The surface to be covered is a patch of helices and loops on acyl carrier protein from Burkholderia, where hydrophobic side chains lie among polar and acidic ones. The binder is a nanobody, numbered sequentially rather than by an antibody scheme. All structures and binding effects here come from computation, not from experiments.

Target sequence: MEIEKSIAEFLKRNSGSDEIISADDVFRSGLVNSLFAMQIVMFVQREFEIVISDADLTIDNFKNFEAIVDLVRRKRGGRVVTA

Starting nanobody: QVQLQESGGGLVAAGGSLRLSCAASGNSFRIAIAGWYRQAPGKERELVASILGGGDTEYADSVKGRFTISRDNAKNTVYLAMASLKPEDTAVYYCAALLLPDSYSSGSLRGAYAYWGQGTQVTVSS

Predicted complex (target, then binder):
């Protein structure tokens, strides 16, 4: 819930588009490129205190809003639960 | 200080080939995401190719089948192999990369930085 709101606000602000939240594939639609992917990684690592590995850096994990939220939840939930 | 250094540009005849390199200086960081961009005089900067840490690549339609992006993690270097070059490929080529720390010890989550290189000129003569 808080995760979704924070990610949505970041994506809207940095893309200049409300459409980014509902897009199926932001790379194909032209809403995201590699520069934006870099910004997303820096944001989520800092905001949610998670570590993003090379294995996490796939198009499928960053292709849309839902995918990014799911990635953050997996990385944060795994850390919190397994402590 | 960490910097990205492009090399491999120059003058080449149409139909020729070049290989650009983008190397990260420093030994505490590695390239996690990289992209090659280009800007011709009077035109917008455009994405040419990108590579993600997981291995996925993306190419502009105008270069598909002619250009190949690759990464050498041991050398902390990203390459753009350019073949079948055309005069319209003439531009300054820029590397952009996200650098992540080699080691994520406690407290290193804030070490991620995004950088641009200074650019390298590619000129394709007709």
């Amino acid at each position: 819930m808080e995760i979704e709101k924070s990610i949505a606000e970041f994506l809207k602000r940095n893309s200049g588009s409300d459409e980014i939240i509902s897009a199926d594939d932001v790379f194909r639609s032209g809403l995201v490129n590699s520069l934006f992917a870099m910004q997303i990684v820096m944001f989520v690592q800092r905001e949610f205190e998670i570590v993003i590995s090379d294995a996490d850096l796939t198009i499928d994990n960053f292709k849309n809003f839902e995918a990014i939220v799911d990635l953050v939840r997996r990385k944060r939930g795994g850390r919190v639960v397994t402590a | 200080q960490v910097q990205l250094q492009e090399s491999g540009g120059g003058l080449v005849a149409a139909g020729g080939s070049l290989r650009l390199s983008c190397a990260a200086s420093g030994n505490s960081f590695r390239i996690a995401i990289a992209g090659w961009y280009r800007q011709a005089p009077g035109k917008e900067r455009e994405l040419v190719a990108s590579i993600l840490g997981g291995g996925d690549t993306e190419y502009a339609d105008s270069v598909k089948g002619r250009f190949t992006i690759s990464r050498d993690n041991a050398k902390n270097t990203v390459y753009l192999a350019m073949a079948s070059l055309k005069p319209e490929d003439t531009a300054v080529y820029y590397c952009a990369a996200l650098l992540l720390p080699d080691s994520y010890s406690s407290g290193s989550l804030r070490g991620a930085y995004a950088y641009w290189g200074q650019g390298t000129q590619v000129t394709v003569s007709s």

Every edit is in the binder, and each mutant is made from and compared with the parent, the leading design at that point.

## Mutant 1

Q: The edits, all in CDR2, are glycine in place of Ser50, serine in place of Gly53 and asparagine in place of Gly54. Ser50 and Gly53 only graze the target, while Gly54 forms backbone hydrogen bonds with target Asp54 and Leu57. What happens?

A: The mutant is predicted to bind worse. Asn54 merely brushes target Leu57 and Thr58. The lost backbone bonds may outweigh new packing against target Asn33 and Ser34, though no edit is isolated.

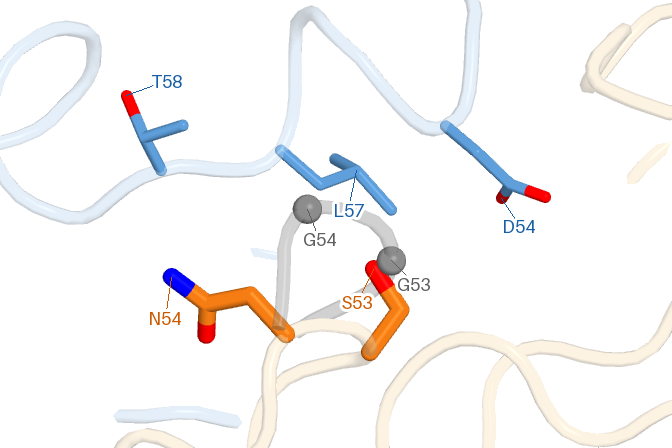
Binder Asn54 and Ser53 near target Asp54, Leu57 and Thr58, with old side chains gray, new ones orange and target residues blue. Only one of the repeated predictions is pictured each time, with dashes for its possible hydrogen bonds; some don't hold up in repeat predictions, and the text doesn't count them.

## Mutant 2

Q: Ala32, in CDR1, lightly touches target Asp54 and Leu57. What does leucine in place of Ala32 do?

A: It is predicted to destabilize the complex severely. The model cannot place the binder reliably, so there are no contacts to explain why.

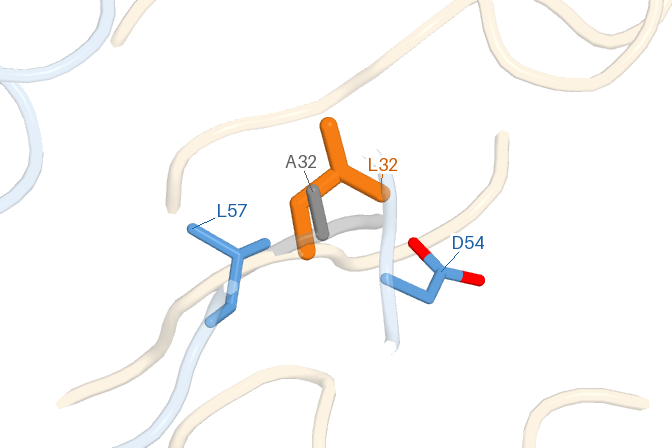
Leucine in place of Ala32, near target Asp54 and Leu57.

## Mutant 3

Q: Gly54 bonds to the backbone of target Asp54 and Leu57, and Tyr113 in CDR3 skims target Met42. How do alanine in place of Gly54 and glutamate in place of Tyr113 fare?

A: This is a poorer predicted binder. Ala54 keeps only the bond to Leu57, although binder Gly107 picks up one to target Asp54. Glu113 still skims Met42, a hydrophobic neighbor that may disfavor its charge.

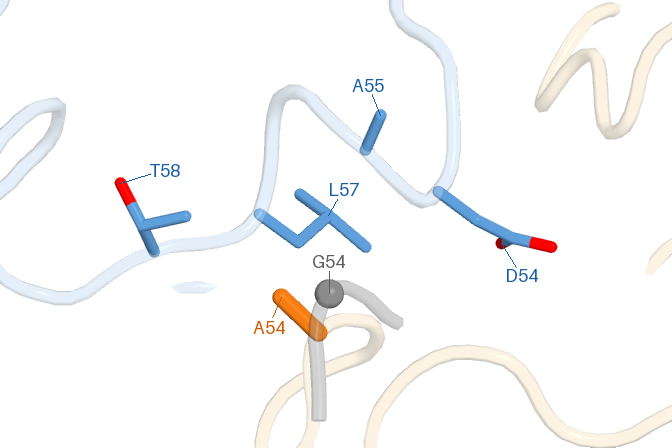
Alanine in place of Gly54, with target Asp54, Ala55, Leu57 and Thr58.

## Mutant 4

Q: Alanine in place of Gly54, the backbone-bonding residue, now comes with serine in place of Gly107, which has no lasting target contact. Does this matter?

A: The pair is predicted to be harmless but no improvement, so the parent stays. Ala54 retains its backbone bonds and rests against target Ala55, while binder Ala114 loses target Met42. Ser107 stays clear. A methyl group apparently fits at position 54.

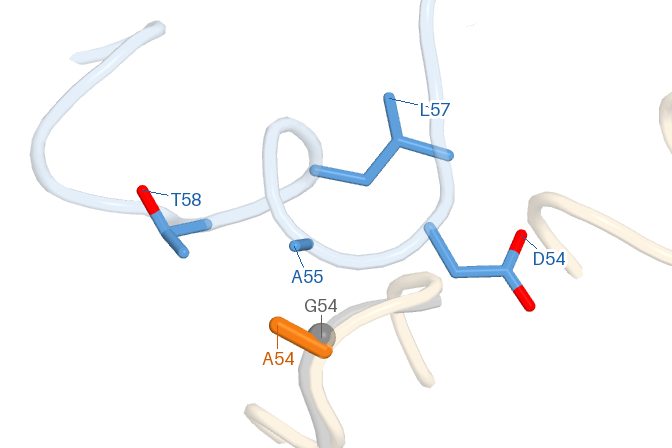
Alanine in place of Gly54, beside target Asp54, Ala55, Leu57 and Thr58.

## Mutant 5

Q: Ala32 grazes target Asp54 and Leu57, the same residues Gly54 bonds to. What follows from leucine in place of Ala32 plus alanine in place of Gly54?

A: The mutant is less likely to bind, by the model. Leu32 presses against both target residues, while Ala54 meets target Thr58 but loses its bond to Asp54. The new packing may not repay that loss.

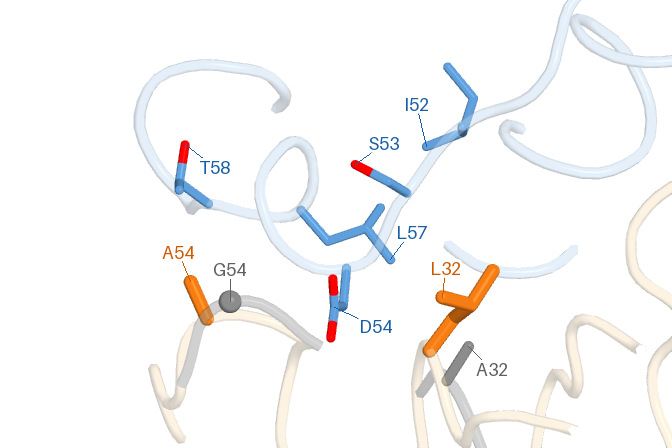
Binder Ala54 and Leu32, with target Ile52, Ser53, Asp54, Leu57 and Thr58.

## Mutant 6

Q: Ile33 nestles against target Ala37, Met38 and Leu57. Binder Asp56 lies against target Ile59 and hydrogen-bonds to its backbone. What about tryptophan in place of Ile33 and methionine in place of Asp56?

A: Together they are predicted to be very harmful, leaving no dependable binding mode. Tryptophan may be too large for its site, and methionine cannot replace aspartate's hydrogen bond. Either could be responsible.

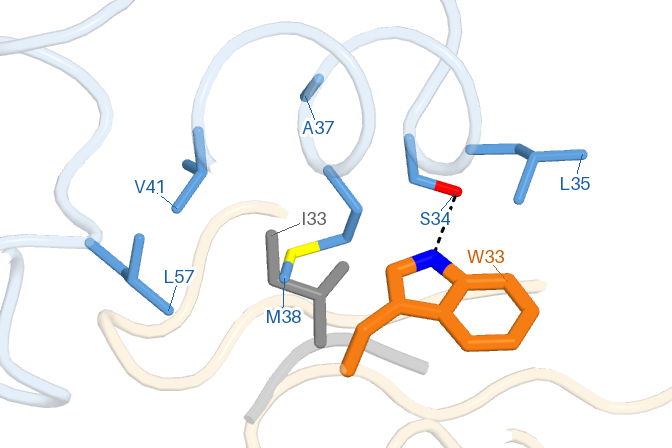
Tryptophan in place of Ile33, among target Ser34, Leu35, Ala37, Met38, Val41 and Leu57.

## Mutant 7

Q: Gly53 sits at the edge of target Asp54 and Leu57, and Tyr104 leans on target Val51. What is expected of phenylalanine in place of Gly53 with leucine in place of Tyr104?

A: Predicted binding is far worse, and the binder's position becomes uncertain. Position 53 may have no room for a ring, though losing the tyrosine could also matter.

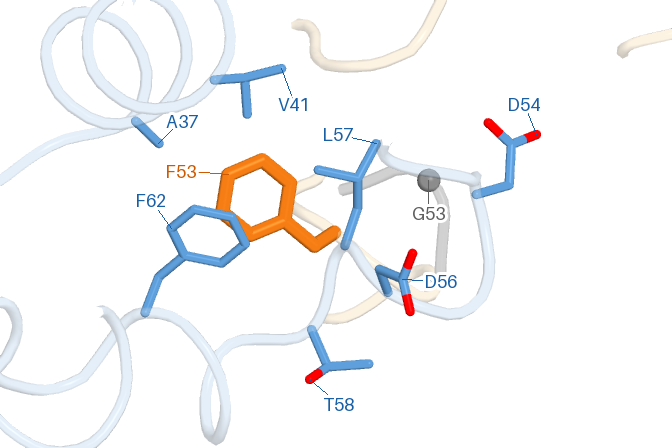
Phenylalanine in place of Gly53, overlaid on the parent's pose, with target Ala37, Val41, Asp54, Asp56, Leu57, Thr58 and Phe62.

## Mutant 8

Q: Tyr113 makes only glancing contact with target Met42. What does glutamate in place of Tyr113 do alone?

A: It is predicted to destabilize the complex. The glancing contact persists, and binder Tyr37 even gains hydrogen bonds to target Asn33 and Ser34, so the contacts do not explain the decline. This edit could also account for mutant 3.

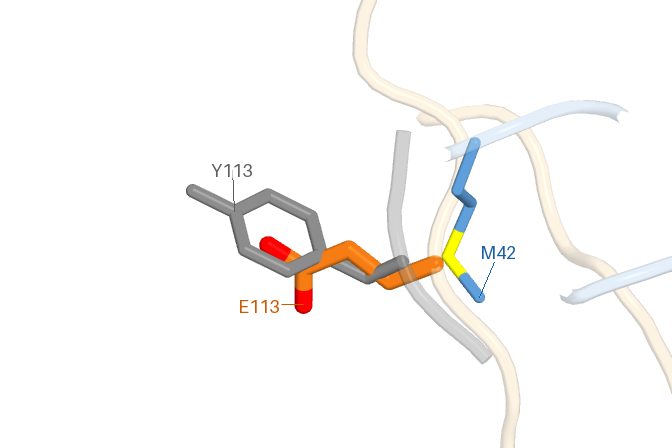
Glutamate in place of Tyr113, near target Met42.

## Mutant 9

Q: Binder Leu52 lies across target Leu57, Thr58 and Ile59, and binder Thr57 brushes Ile59. How do arginine in place of Leu52 and aspartate in place of Thr57 perform?

A: The mutant is much less likely to bind, by the model, which finds no convincing arrangement. Burying arginine's charge against a largely hydrophobic loop is a plausible cause, but the aspartate may contribute.

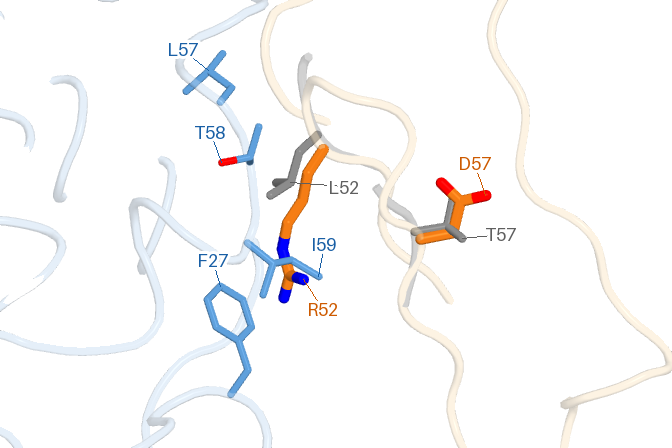
Binder Arg52 and Asp57, overlaid on the parent's pose, with target Phe27, Leu57, Thr58 and Ile59.

## Mutant 10

Q: The edits are leucine in place of Ala32, arginine in place of Leu100 and glutamine in place of Ala114. Ala32 grazes target Asp54 and Leu57, Leu100 grazes target Gln45 and Ile52, and Ala114 rests on target Met42. What is the result?

A: This is a better predicted binder and becomes the parent. Arg100 hydrogen-bonds to Gln45 and the backbone of Ile52, Leu32 meets Leu57, and Gln114 lies against target Met38. The backbone of binder Arg110 also bonds to Gln45. These new polar links may drive the gain, especially as Leu32 fares poorly in mutants 2 and 5, but credit cannot be divided.

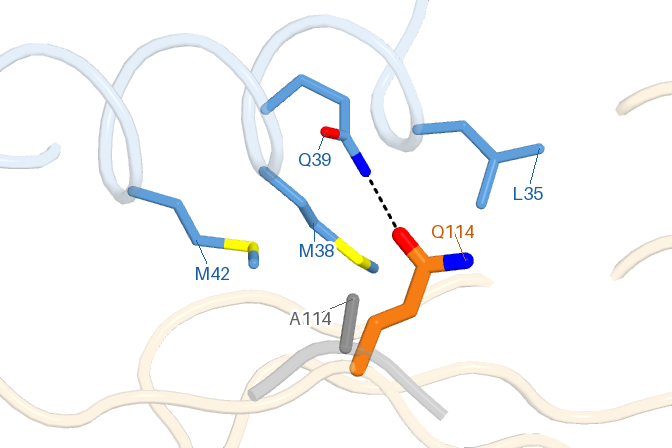
Glutamine in place of Ala114, with target Leu35, Met38, Gln39 and Met42.

## Mutant 11

Q: Asp102, in CDR3, has no consistent contact with the target. What comes of threonine in place of Asp102?

A: The edit is predicted to be helpful and is carried forward. Thr102 makes no steady contact either, but binder Arg110 settles against target Val51 while binder Arg30 loses its packing with target Asp54. The effect seems indirect, perhaps through the loop's shape or reduced negative charge near an acidic surface.

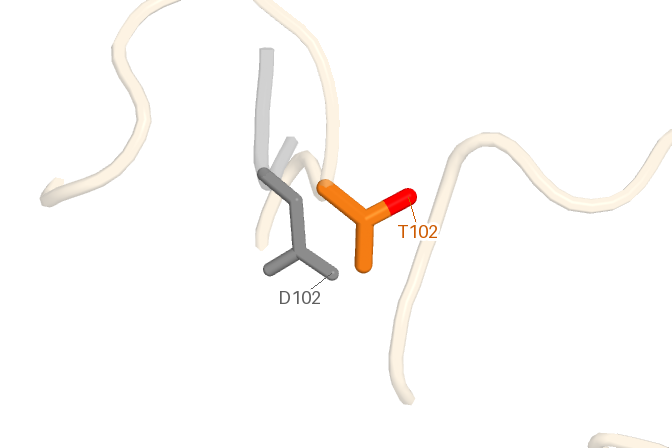
Threonine in place of Asp102, with no target residue close enough to draw.

## Mutant 12

Q: Arg100 hydrogen-bonds to target Gln45 and Ile52, and Arg110 lies against target Val51. What happens with histidine in place of Arg100 and glutamate in place of Arg110?

A: The mutant is predicted to bind far worse. His100 only just reaches Gln45, and Glu110 holds no steady contact. Histidine is probably too short for arginine's bonds, and glutamate may be repelled by the target's acidic residues.

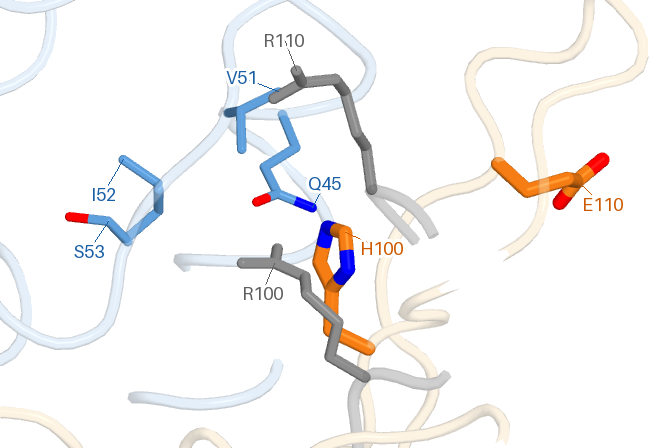
Binder His100 and Glu110, with target Gln45, Val51, Ile52 and Ser53.

## Mutant 13

Q: Gly54 still pairs with the backbone of target Asp54 and Leu57. What does alanine in place of Gly54 do by itself?

A: Predicted binding is essentially unchanged, and the parent stays. The backbone bonds survive, and binder Gly53 adds one to Leu57. Because this pairing uses main-chain atoms, a methyl group seems to make little difference.

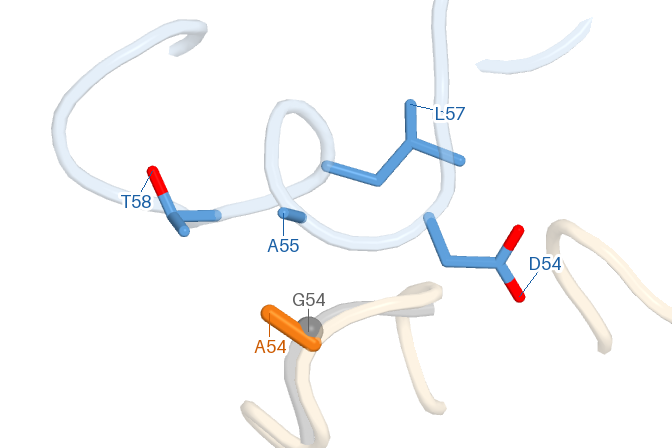
Alanine in place of Gly54, next to target Asp54, Ala55, Leu57 and Thr58.

## Mutant 14

Q: Gly35 has faint contact with target Ser34 and Met38. How does tyrosine in place of Gly35 fare?

A: It is predicted to destabilize the complex greatly, and no trustworthy docking emerges. Glycine's faint contact may reflect its tiny size, with little space left for a ring against the target helix.

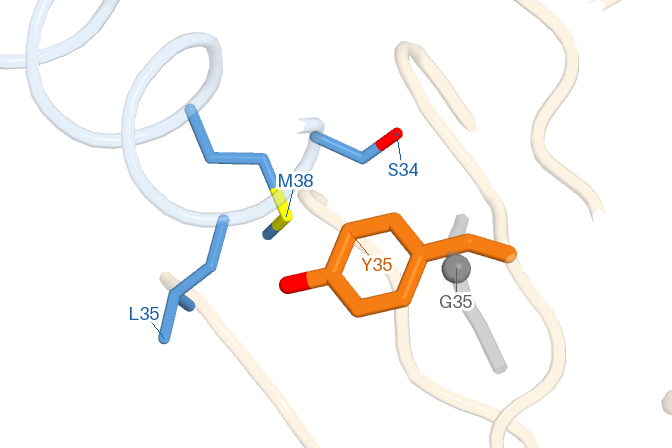
Tyrosine in place of Gly35, with target Ser34, Leu35 and Met38.

## Mutant 15

Q: Gly53 skims target Asp54 and Leu57, and Arg110 rests on target Val51. What about serine in place of Gly53 and phenylalanine in place of Arg110?

A: This is a much poorer predicted binder, with no reliable placement. Serine may disturb the CDR2 backbone, or the CDR3 site may need arginine's charge and flexibility. The two cannot be separated.

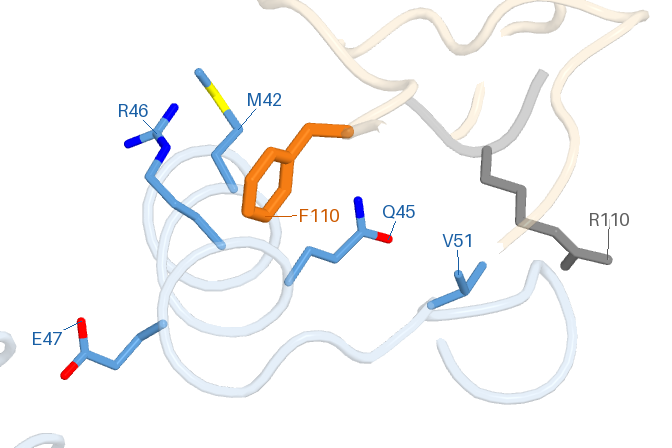
Phenylalanine in place of Arg110, overlaid on the parent's pose, with target Met42, Gln45, Arg46, Glu47 and Val51.

## Mutant 16

Q: Ile33 sits among target Ala37, Met38 and Leu57. What does tryptophan in place of Ile33 do as the only edit?

A: It is predicted to be very harmful, and the model cannot settle on a complex. Tryptophan probably overfills a hollow that suits isoleucine, which could also explain mutant 6.

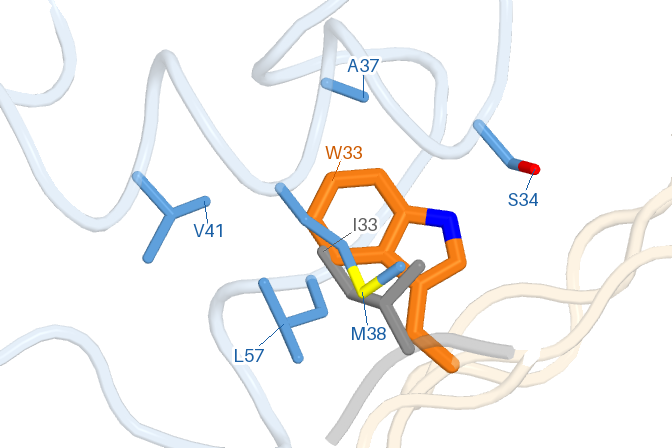
Tryptophan in place of Ile33, with target Ser34, Ala37, Met38, Val41 and Leu57.

## Mutant 17

Q: The edits are alanine in place of Gly54, aspartate in place of Gly55 and serine in place of Arg110. Gly54 bonds to target Asp54 and Leu57, Gly55 brushes Leu57, and Arg110 contacts target Val51. What follows?

A: The mutant is less likely to bind, by the model. Ala54 and Asp55 make no lasting contact, Ser110 just grazes target Arg46, and target Thr58 trades binder Leu52 for binder Asp56. Since Ala54 alone is tolerated, Asp55 and Ser110 are the likelier causes.

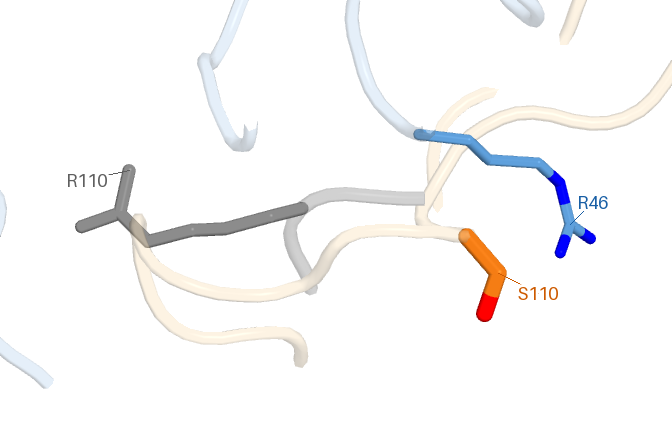
Serine in place of Arg110 near target Arg46, with the parent overlaid on the mutant's pose.

## Mutant 18

Q: Leu52 covers target Leu57, Thr58 and Ile59, and Gly54 pairs with the neighboring target backbone. How do phenylalanine in place of Leu52 and alanine in place of Gly54 fare?

A: They are predicted to stabilize the complex, and both are kept. Phe52 retains Leu57 and Ile59 and reaches target Phe27, Ser34 and Ala37, while Ala54 preserves the backbone bonds. Binder Asp56 takes over Thr58, and Gln114 adds target Met42. Since Ala54 alone is neutral, the ring probably supplies the gain by filling a broad hydrophobic hollow.

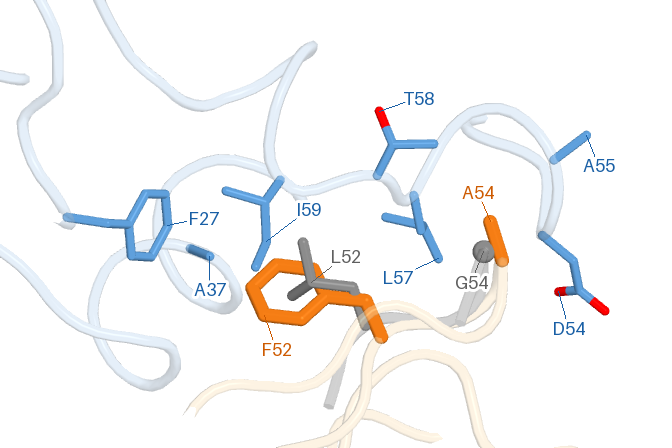
Binder Phe52 and Ala54, with target Phe27, Ala37, Asp54, Ala55, Leu57, Thr58 and Ile59.

## What this target wants

Mutant 18 is the best design overall, with a confidently modelled interface and far better predicted binding than the start. It carries Leu32, Phe52, Ala54, Arg100, Thr102 and Gln114.

Final nanobody: QVQLQESGGGLVAAGGSLRLSCAASGNSFRILIAGWYRQAPGKERELVASIFGAGDTEYADSVKGRFTISRDNAKNTVYLAMASLKPEDTAVYYCAALLRPTSYSSGSLRGAYQYWGQGTQVTVSS

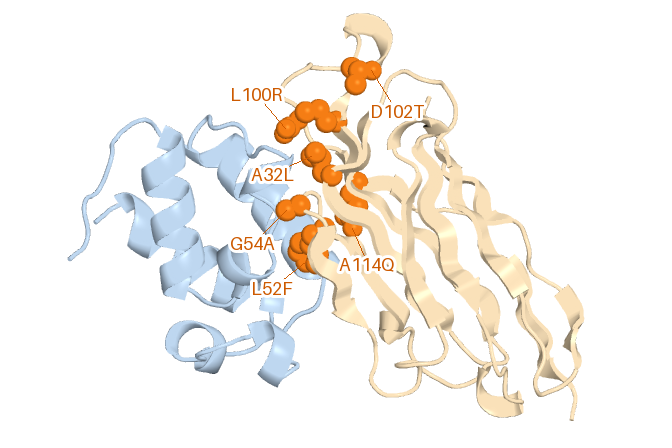
The whole final complex, with the target pale blue, the binder pale orange and side chains that differ from the start as orange spheres.

The predictions favor a hydrophobic center with carefully sized side chains: an aromatic ring at binder position 52 toward target Phe27, Leu57 and Ile59, and isoleucine at 33 against target Ala37, Met38 and Leu57. Binder Leu98 covers target Met38, Val41 and Met42, while Tyr37 and Trp116 cover target Leu35, though these positions go untested.

Around that center, the model favors glycine or alanine at binder position 54 for backbone pairing with target Asp54 and Leu57, arginine at 100 for target Gln45 and Ile52, and arginine at 110 beside target Val51. Binder Asp56 bonds to target Ile59, and Arg30 forms a salt bridge with target Asp54. Threonine is preferred over aspartate at 102, and Leu32 appears in an improvement only alongside Arg100 and Gln114.

The predictions argue against tryptophan at binder position 33, tyrosine at 35 and glutamate at 113. With less certainty, because these edits come in combinations, they also discourage a charge at 52 and replacing Gly53 or either CDR3 arginine at 100 and 110.